# Shaping a nanobody against Holliday junction resolvase

Target, Holliday junction resolvase: MAMRGYYGEKRRINEMRKAGWIGFRLTGTVGDLSYGADVVFLRRNPFNGEIEVRIEQIKFTSKDVYYFDKRARSEWKRLRKLSEKLKIPCYFVVYFKNKGKVVLKVNGEPPKSVRL

Starting nanobody (VHH): QVQLQESGGGTVQPGGSLKLSCSAAPENPDISYDMGWFRQAPGQEREFVAGIDSDGSSTYYADSVKGRFTISRDNAMNAVYLQMNSVKAEDTAVYYCAAVQVWYEGGGWQDEFYWGQGTQVTVSS

Backbone model:
Amino acid sequence: MAMRGYYGEKRRINEMRKAGWIGFRLTGTVGDLSYGADVVFLRRNPFNGEIEVRIEQIKFTSKDVYYFDKRARSEWKRLRKLSEKLKIPCYFVVYFKNKGKVVLKVNGEPPKSVRL
Amino acid sequence: QVQLQESGGGTVQPGGSLKLSCSAAPENPDISYDMGWFRQAPGQEREFVAGIDSDGSSTYYADSVKGRFTISRDNAMNAVYLQMNSVKAEDTAVYYCAAVQVWYEGGGWQDEFYWGQGTQVTVSS
């Protein structure tokens, strides 16, 4: 069911807006299907005045730990390739229900699991 | 509104290391700030040194300090740090902590800067 992805991406966009980012959902686009990207964010960097871009894959779990299964590992690797090719930072953002989130910069190999 | 206090300034030899700290006291804890360090030498304009976004996920550096300085933050402590390594005479300046609120409105990005009082760093033999 797509409801989890929609609400999660909306939540992340609202959070990032408080820090000045404008988010665009990529779900159902070539960006999602080919690269595992959920949202692209834009803002003007306040220190140098340049427009900066970051790309995020957003995950949710009701458990205390998030395990990188085969699908998540594939998404990580595709995002890593994109990040390296375009020189745009990419992240996995993992929300733990009613607790918080972990933001992981995509480089190297994914961890086996993450927890708060 | 956020109040900022720097500490850790002093005298250091060329090639040495020094760590600056900044504590932040935001009036509204729900407001997210990017944090950074700027510096001003006598007779010069205040210049950007390093910045870090509100959740610590991205850092930014002036070219003159890349590879030598590292910015970090501890959001539980409302603190930001500048680790200065391999310092040079040209790093001598008053270092200012900055907090920046960024938002989008009216078709563009807006920002507002808040400044600490500064801490002196002197690089001398």

Numbering runs sequentially along each chain, without an antibody scheme. Residues belong to the binder unless identified as the target's.

The site includes a target loop carrying Pro46 and Phe47, which the nanobody surrounds with Phe38, Phe48, Tyr60, Val100, Val102 and Phe113. On the neighbouring strands, target Arg43 forms a salt bridge with Asp34 of CDR1, and target Arg54 with Asp53 of CDR2. In CDR3, Val102 and Trp109 hydrogen-bond to the backbone of target Gly20.

All structures and binding effects here are computed estimates that only experiments could confirm. Each round is compared with the parent sequence, meaning the best design so far.

## Along the target's strands

Round 1. Do you think Asp34Glu/Tyr60Asn pushes the predicted affinity up or down?

Result: Down, a long way. In the parent sequence, Asp34 pairs with target Arg43, while Tyr60 lies against target Asn45 and Phe47 and hydrogen-bonds to target Glu52. The variant cannot be placed reliably on the target, so its contacts are unknown. Lengthening the acid or removing the aromatic ring could each spoil the fit.

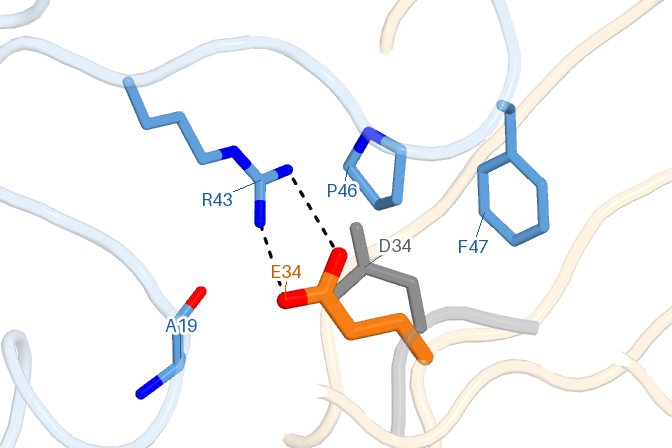
Asp34Glu, with the old side chain in gray, the new one in orange, and target Ala19, Arg43, Pro46 and Phe47 in blue. Dashes in these pictures mark polar contacts in a single prediction; the text counts only contacts that most of the models share.

Round 2. Claim: Asp55Trp/Ser57Met/Val102Tyr is a better predicted binder than the parent sequence. Agree or disagree?

Result: Disagree; it is predicted to bind far worse. Trp55 reaches target Met16 and Lys101, but Met57 gives up serine's hydrogen bond to target Arg54. Tyr102 bonds to target Arg43 while losing the backbone pairing with target Gly20, and Trp109 loses its bond there too. The added bulk may push the loops out of register.

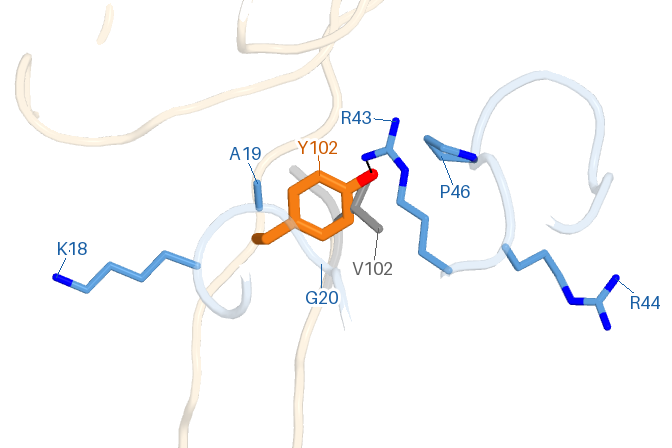
Val102Tyr beside target Ala19, Gly20, Arg43 and Pro46.

Round 3. Does Asp53Thr/Asp55Gly retain, exceed or fall short of the parent sequence's computed binding?

Result: It falls short. Neutral threonine cannot replace the salt bridge from Asp53 to target Arg54, and Ser57 also lets go of that arginine. Asp55 only grazes the target, so the lost bridge is the likelier cause, although glycine could also loosen CDR2.

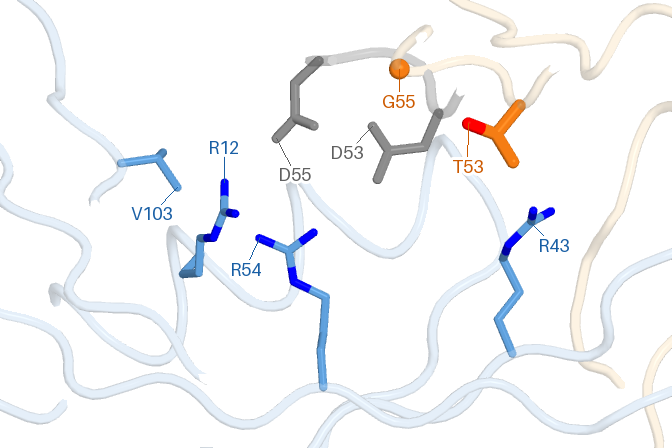
Asp53Thr/Asp55Gly with target Arg12, Arg43, Arg54 and Val103.

## The helix edge and the loops nearby

Round 4. Which way would you expect Ser32Pro to move the modelled affinity?

Result: Up. Serine at this CDR1 position hardly reaches target Lys18, whereas proline rests against target Lys18 and Ala19 at the end of a helix. Its ring offers nonpolar surface and may also steady the loop. Pro32 is carried forward.

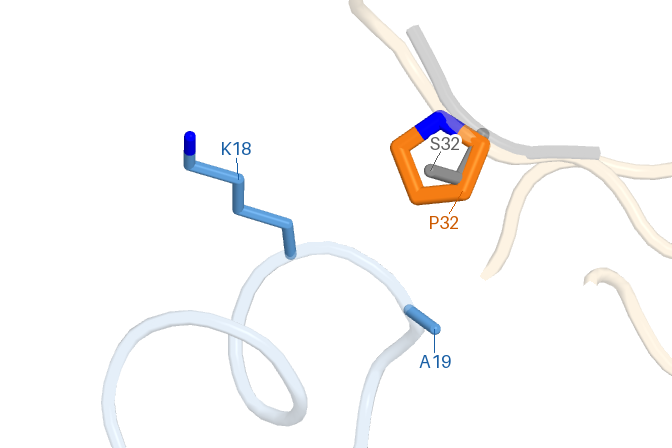
Ser32Pro next to target Lys18 and Ala19.

Round 5. Suppose someone claims that Met35Leu/Ser58Ala/Gly106Arg improves predicted binding. Do you agree?

Result: Agree; it is predicted to bind better, and all three changes are kept. The contacts do not readily explain why. Leu35 still only brushes target Phe47, Arg106 finds no lasting partner, and Ala58 loses a hydrogen bond to target Tyr91. Nearby, Ser57 trades its backbone bond to that tyrosine for contact with target Val103.

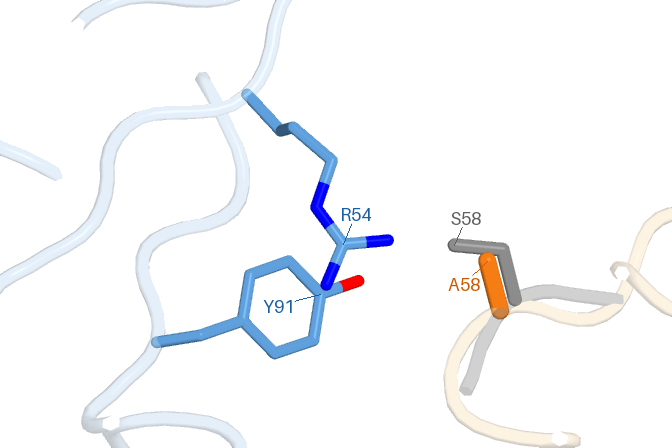
Ser58Ala near target Arg54 and Tyr91.

Round 6. Will the computed binding of Asp53Asn/Val100Phe match, surpass or trail that of the parent sequence?

Result: It trails by a wide margin. Asparagine keeps aspartate's shape without its charge, and the bridge to target Arg54 disappears again. Val100 touches both target Pro46 and Phe47, but the larger phenylalanine keeps only the proline, and Val102 loses its backbone bond to target Gly20. Lost charge and crowding may both contribute.

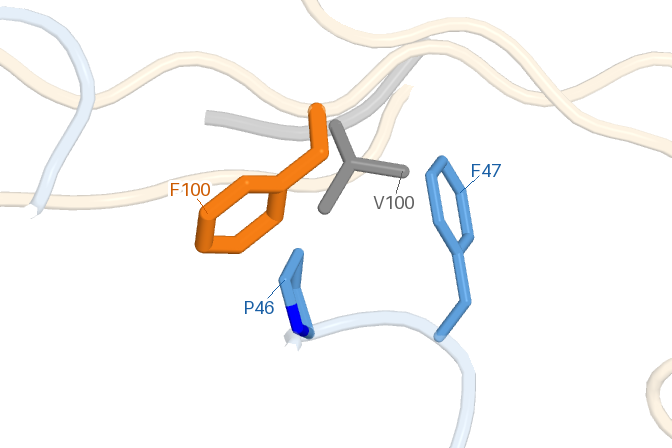
Val100Phe beside target Pro46 and Phe47.

Round 7. What is your view on Pro32Gln/Ala58Asn: does predicted affinity rise or fall?

Result: It falls. Flexible glutamine only skims target Lys18 and Ala19, where proline sits snugly, and Asn58 gains no firm contact. This fits the value of Pro32 seen in round 4, though the change at 58 may share the blame.

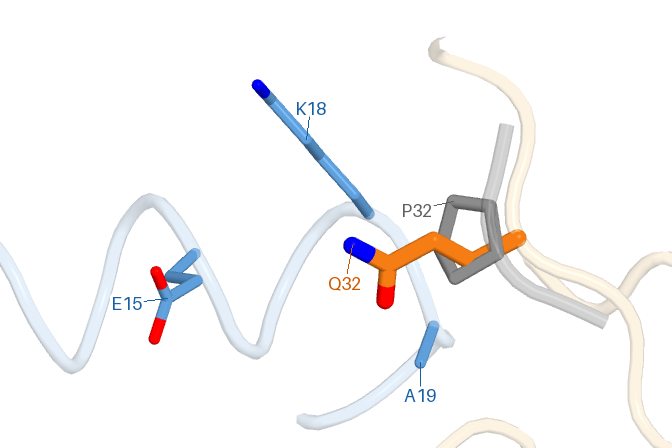
Pro32Gln with target Glu15, Lys18 and Ala19.

## Charge in CDR2 and CDR3

Round 8. Claim: Asp55Glu/Asp111Thr outdoes the parent sequence in modelled binding. Agree or disagree?

Result: Agree; it is modelled to bind better, and both changes are kept. In the parent sequence, Asp55 pairs with target Arg12. The longer glutamate holds that bridge and adds another to target Lys101, despite approaching the like charge of target Glu15. Thr111 gives up a bridge to target Arg44 and settles against target Pro46. Glutamate's reach is an appealing explanation, but neither change is tested alone.

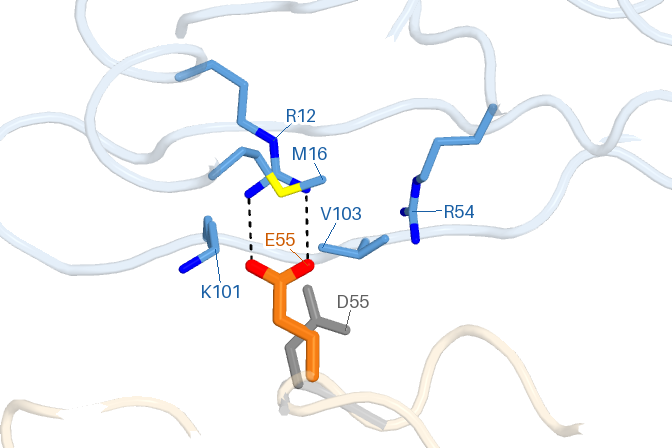
Asp55Glu among target Arg12, Met16, Arg54, Lys101 and Val103.

Round 9. Does Gln110Asp keep, exceed or fall below the predicted binding of the parent sequence?

Result: It keeps about the same level, and the parent sequence stands. Neither side chain makes lasting contact with the target from this CDR3 position. Even at an arginine-rich site, an added acid seems to need a partner within reach.

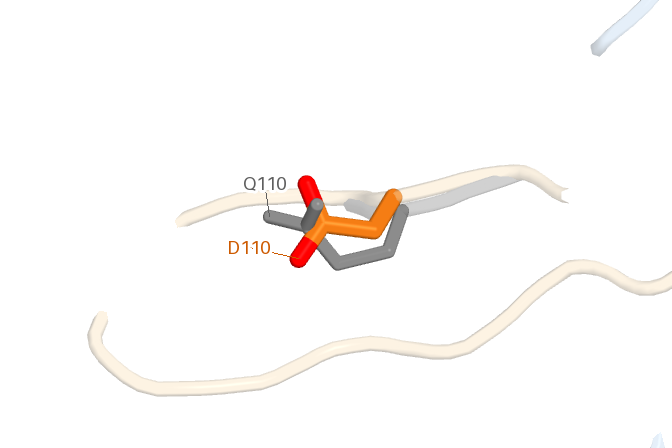
Gln110Asp, with no target residue close enough to be drawn.

## Around target Gly20 and Phe47

Round 10. Would you say Tyr60Gln/Val102Ile/Tyr104Asp sends the computed affinity up or down?

Result: Down. Asp104 gains a salt bridge to target Arg17 but leaves target Ile22. Gln60 still hydrogen-bonds to target Glu52, yet has no ring to lay against target Phe47. The bonds from positions 102 and 109 to target Gly20 also vanish. The new charge pair apparently cannot repay these losses.

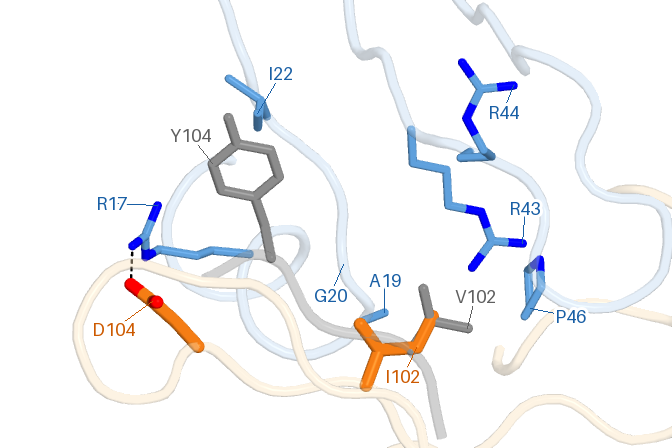
Val102Ile/Tyr104Asp with target Arg17, Ala19, Gly20, Ile22 and Pro46.

Round 11. Would you accept the claim that Gly51Leu/Ser54Thr/Val102Ile is a better predicted binder than the parent sequence?

Result: No; it is predicted to bind far worse. Ile102 keeps the backbone bond to target Gly20 this time, and Thr54 makes no lasting contact. Leu51 presses on target Phe47, while Asp34 loses touch with target Pro46 and Phe47. A side chain where glycine leaves room may displace the target loop, though this round does not isolate it.

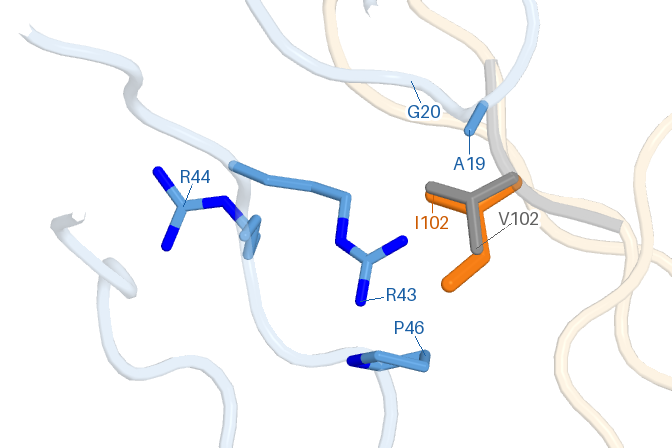
Val102Ile near target Gly20, Arg43 and Pro46.

Round 12. Does Gly36Met retain, exceed or fall short of the parent sequence's modelled binding?

Result: It falls short. Methionine reaches target Phe47, but framework Phe38 loses its own contact with that ring, and Tyr60 loses a hydrogen bond to target Arg43. The space beside Gly36 is probably room that the target's phenylalanine needs.

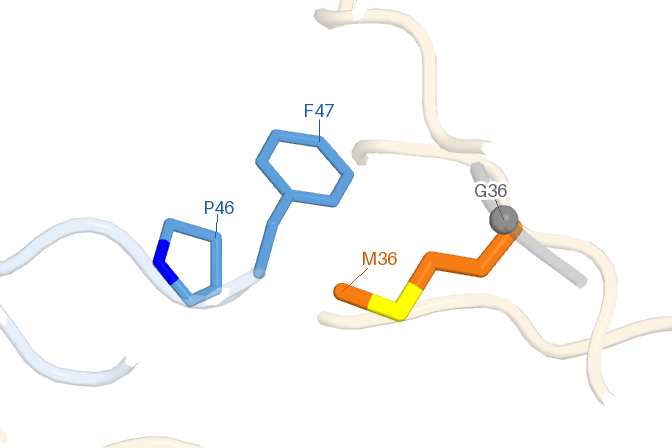
Gly36Met beside target Pro46 and Phe47.

## The target Tyr91 patch and the flanks of CDR3

Round 13. In which direction do you think Leu35Val/Ser57Asp/Tyr60Leu moves predicted affinity?

Result: Down. Asp57 turns a hydrogen bond with target Arg54 into a salt bridge, and Val35 remains marginal. Leu60, however, touches target Asn48 in place of tyrosine's contacts with target Arg43, Phe47 and Glu52. Losing both ring and hydroxyl plausibly outweighs the new bridge.

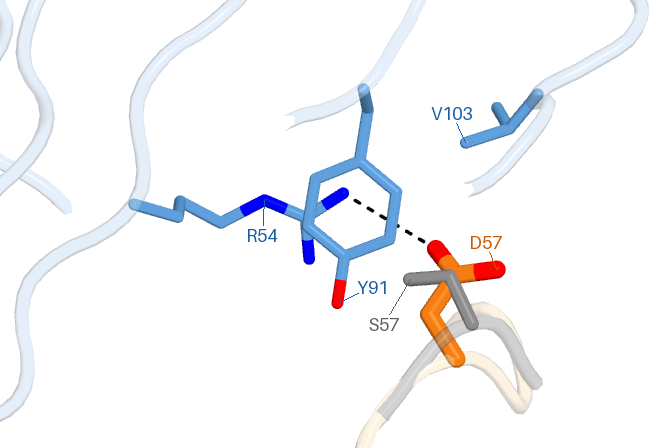
Ser57Asp with target Arg54, Tyr91 and Val103.

Round 14. Claim: Ser57Val improves on the parent sequence's computed binding. Agree or disagree?

Result: Disagree; the prediction is about equal, and serine stays. Valine keeps the contacts with target Tyr91 and Val103 but lacks the hydroxyl to bond with target Arg54. Glu55 now pairs with that arginine, which may compensate.

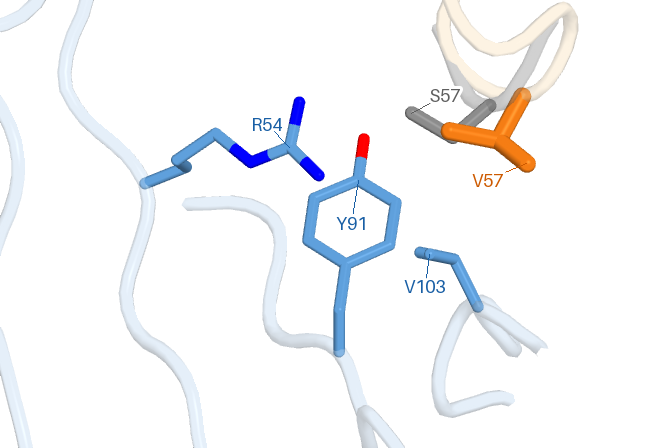
Ser57Val with target Arg54, Tyr91 and Val103.

Round 15. Is Ser57Val/Trp103Thr/Phe113Trp expected to match, beat or trail the binding of the parent sequence?

Result: It roughly matches it and is not adopted. Val57 again lies against target Tyr91 and Val103, and position 103 only grazes target Gly20 with either side chain. Trp113 adds contact with target Pro46 and Phe47, perhaps offset by Tyr60 losing its bond to target Arg43.

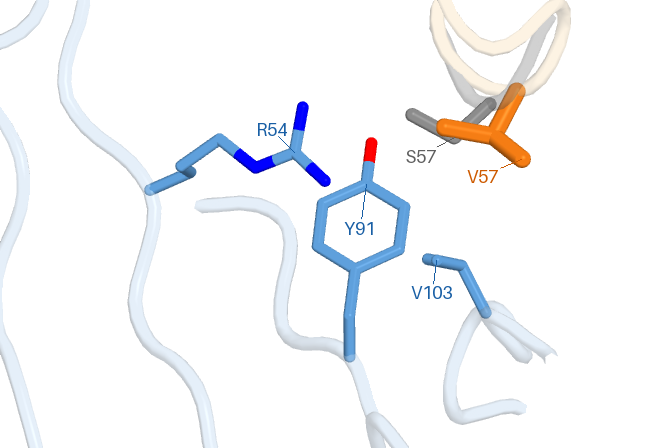
Ser57Val in this combination, near target Arg54, Tyr91 and Val103.

Round 16. Do you expect Trp103Thr/Thr111Ser to raise or lower the modelled affinity?

Result: Neither, it seems, so the parent sequence stands. Position 103 again does without its large ring, and Ser111 retreats from target Pro46 at little apparent cost. Both side chains appear peripheral.

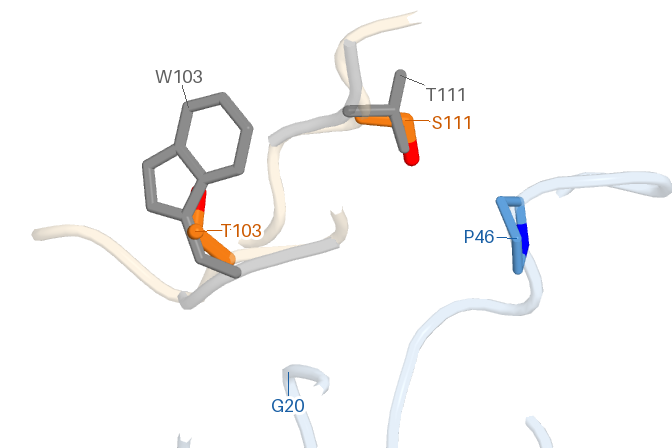
Trp103Thr/Thr111Ser with target Gly20 and Pro46.

## The whole interface

The best design comes from round 8 and is predicted to bind far better than the start, with a confidently modelled interface. It carries Ser32Pro/Met35Leu/Asp55Glu/Ser58Ala/Gly106Arg/Asp111Thr.

Final nanobody: QVQLQESGGGTVQPGGSLKLSCSAAPENPDIPYDLGWFRQAPGQEREFVAGIDSEGSATYYADSVKGRFTISRDNAMNAVYLQMNSVKAEDTAVYYCAAVQVWYERGGWQTEFYWGQGTQVTVSS

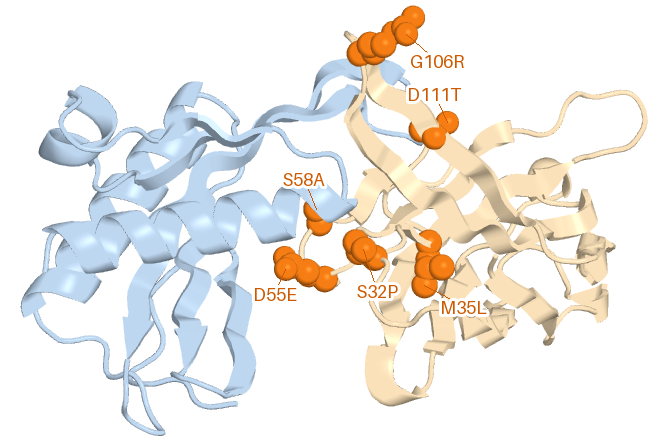
The final complex, with the target in pale blue, the binder in pale orange, and side chains that differ from the start as orange spheres.

The predictions favor acids placed within reach of the target's basic residues: Asp34 for target Arg43, Asp53 for target Arg54, and Glu55 for target Arg12 and Lys101. Around target Pro46 and Phe47, they favor a lining of Phe38, Phe48, compact Val100 and Tyr60, which supplies both a ring and hydrogen bonds. Val102 and Trp109 hold the backbone of target Gly20, and Tyr104 and Trp109 cover target Ile22. Pro32 against the helix is the only gain traced to a single change; most other preferences are inferred from contacts and combined changes.

Position 57 accepts serine or valine, and positions 103, 110, 111 and 113 show some latitude. The predictions argue against bulk at Gly36 and probably at Gly51, Val100 and Val102, against neutralizing Asp53, and against replacing Tyr60 with a nonaromatic residue. On this surface, they favor preserving the fit around target Gly20 and Phe47 over adding a contact that disturbs it.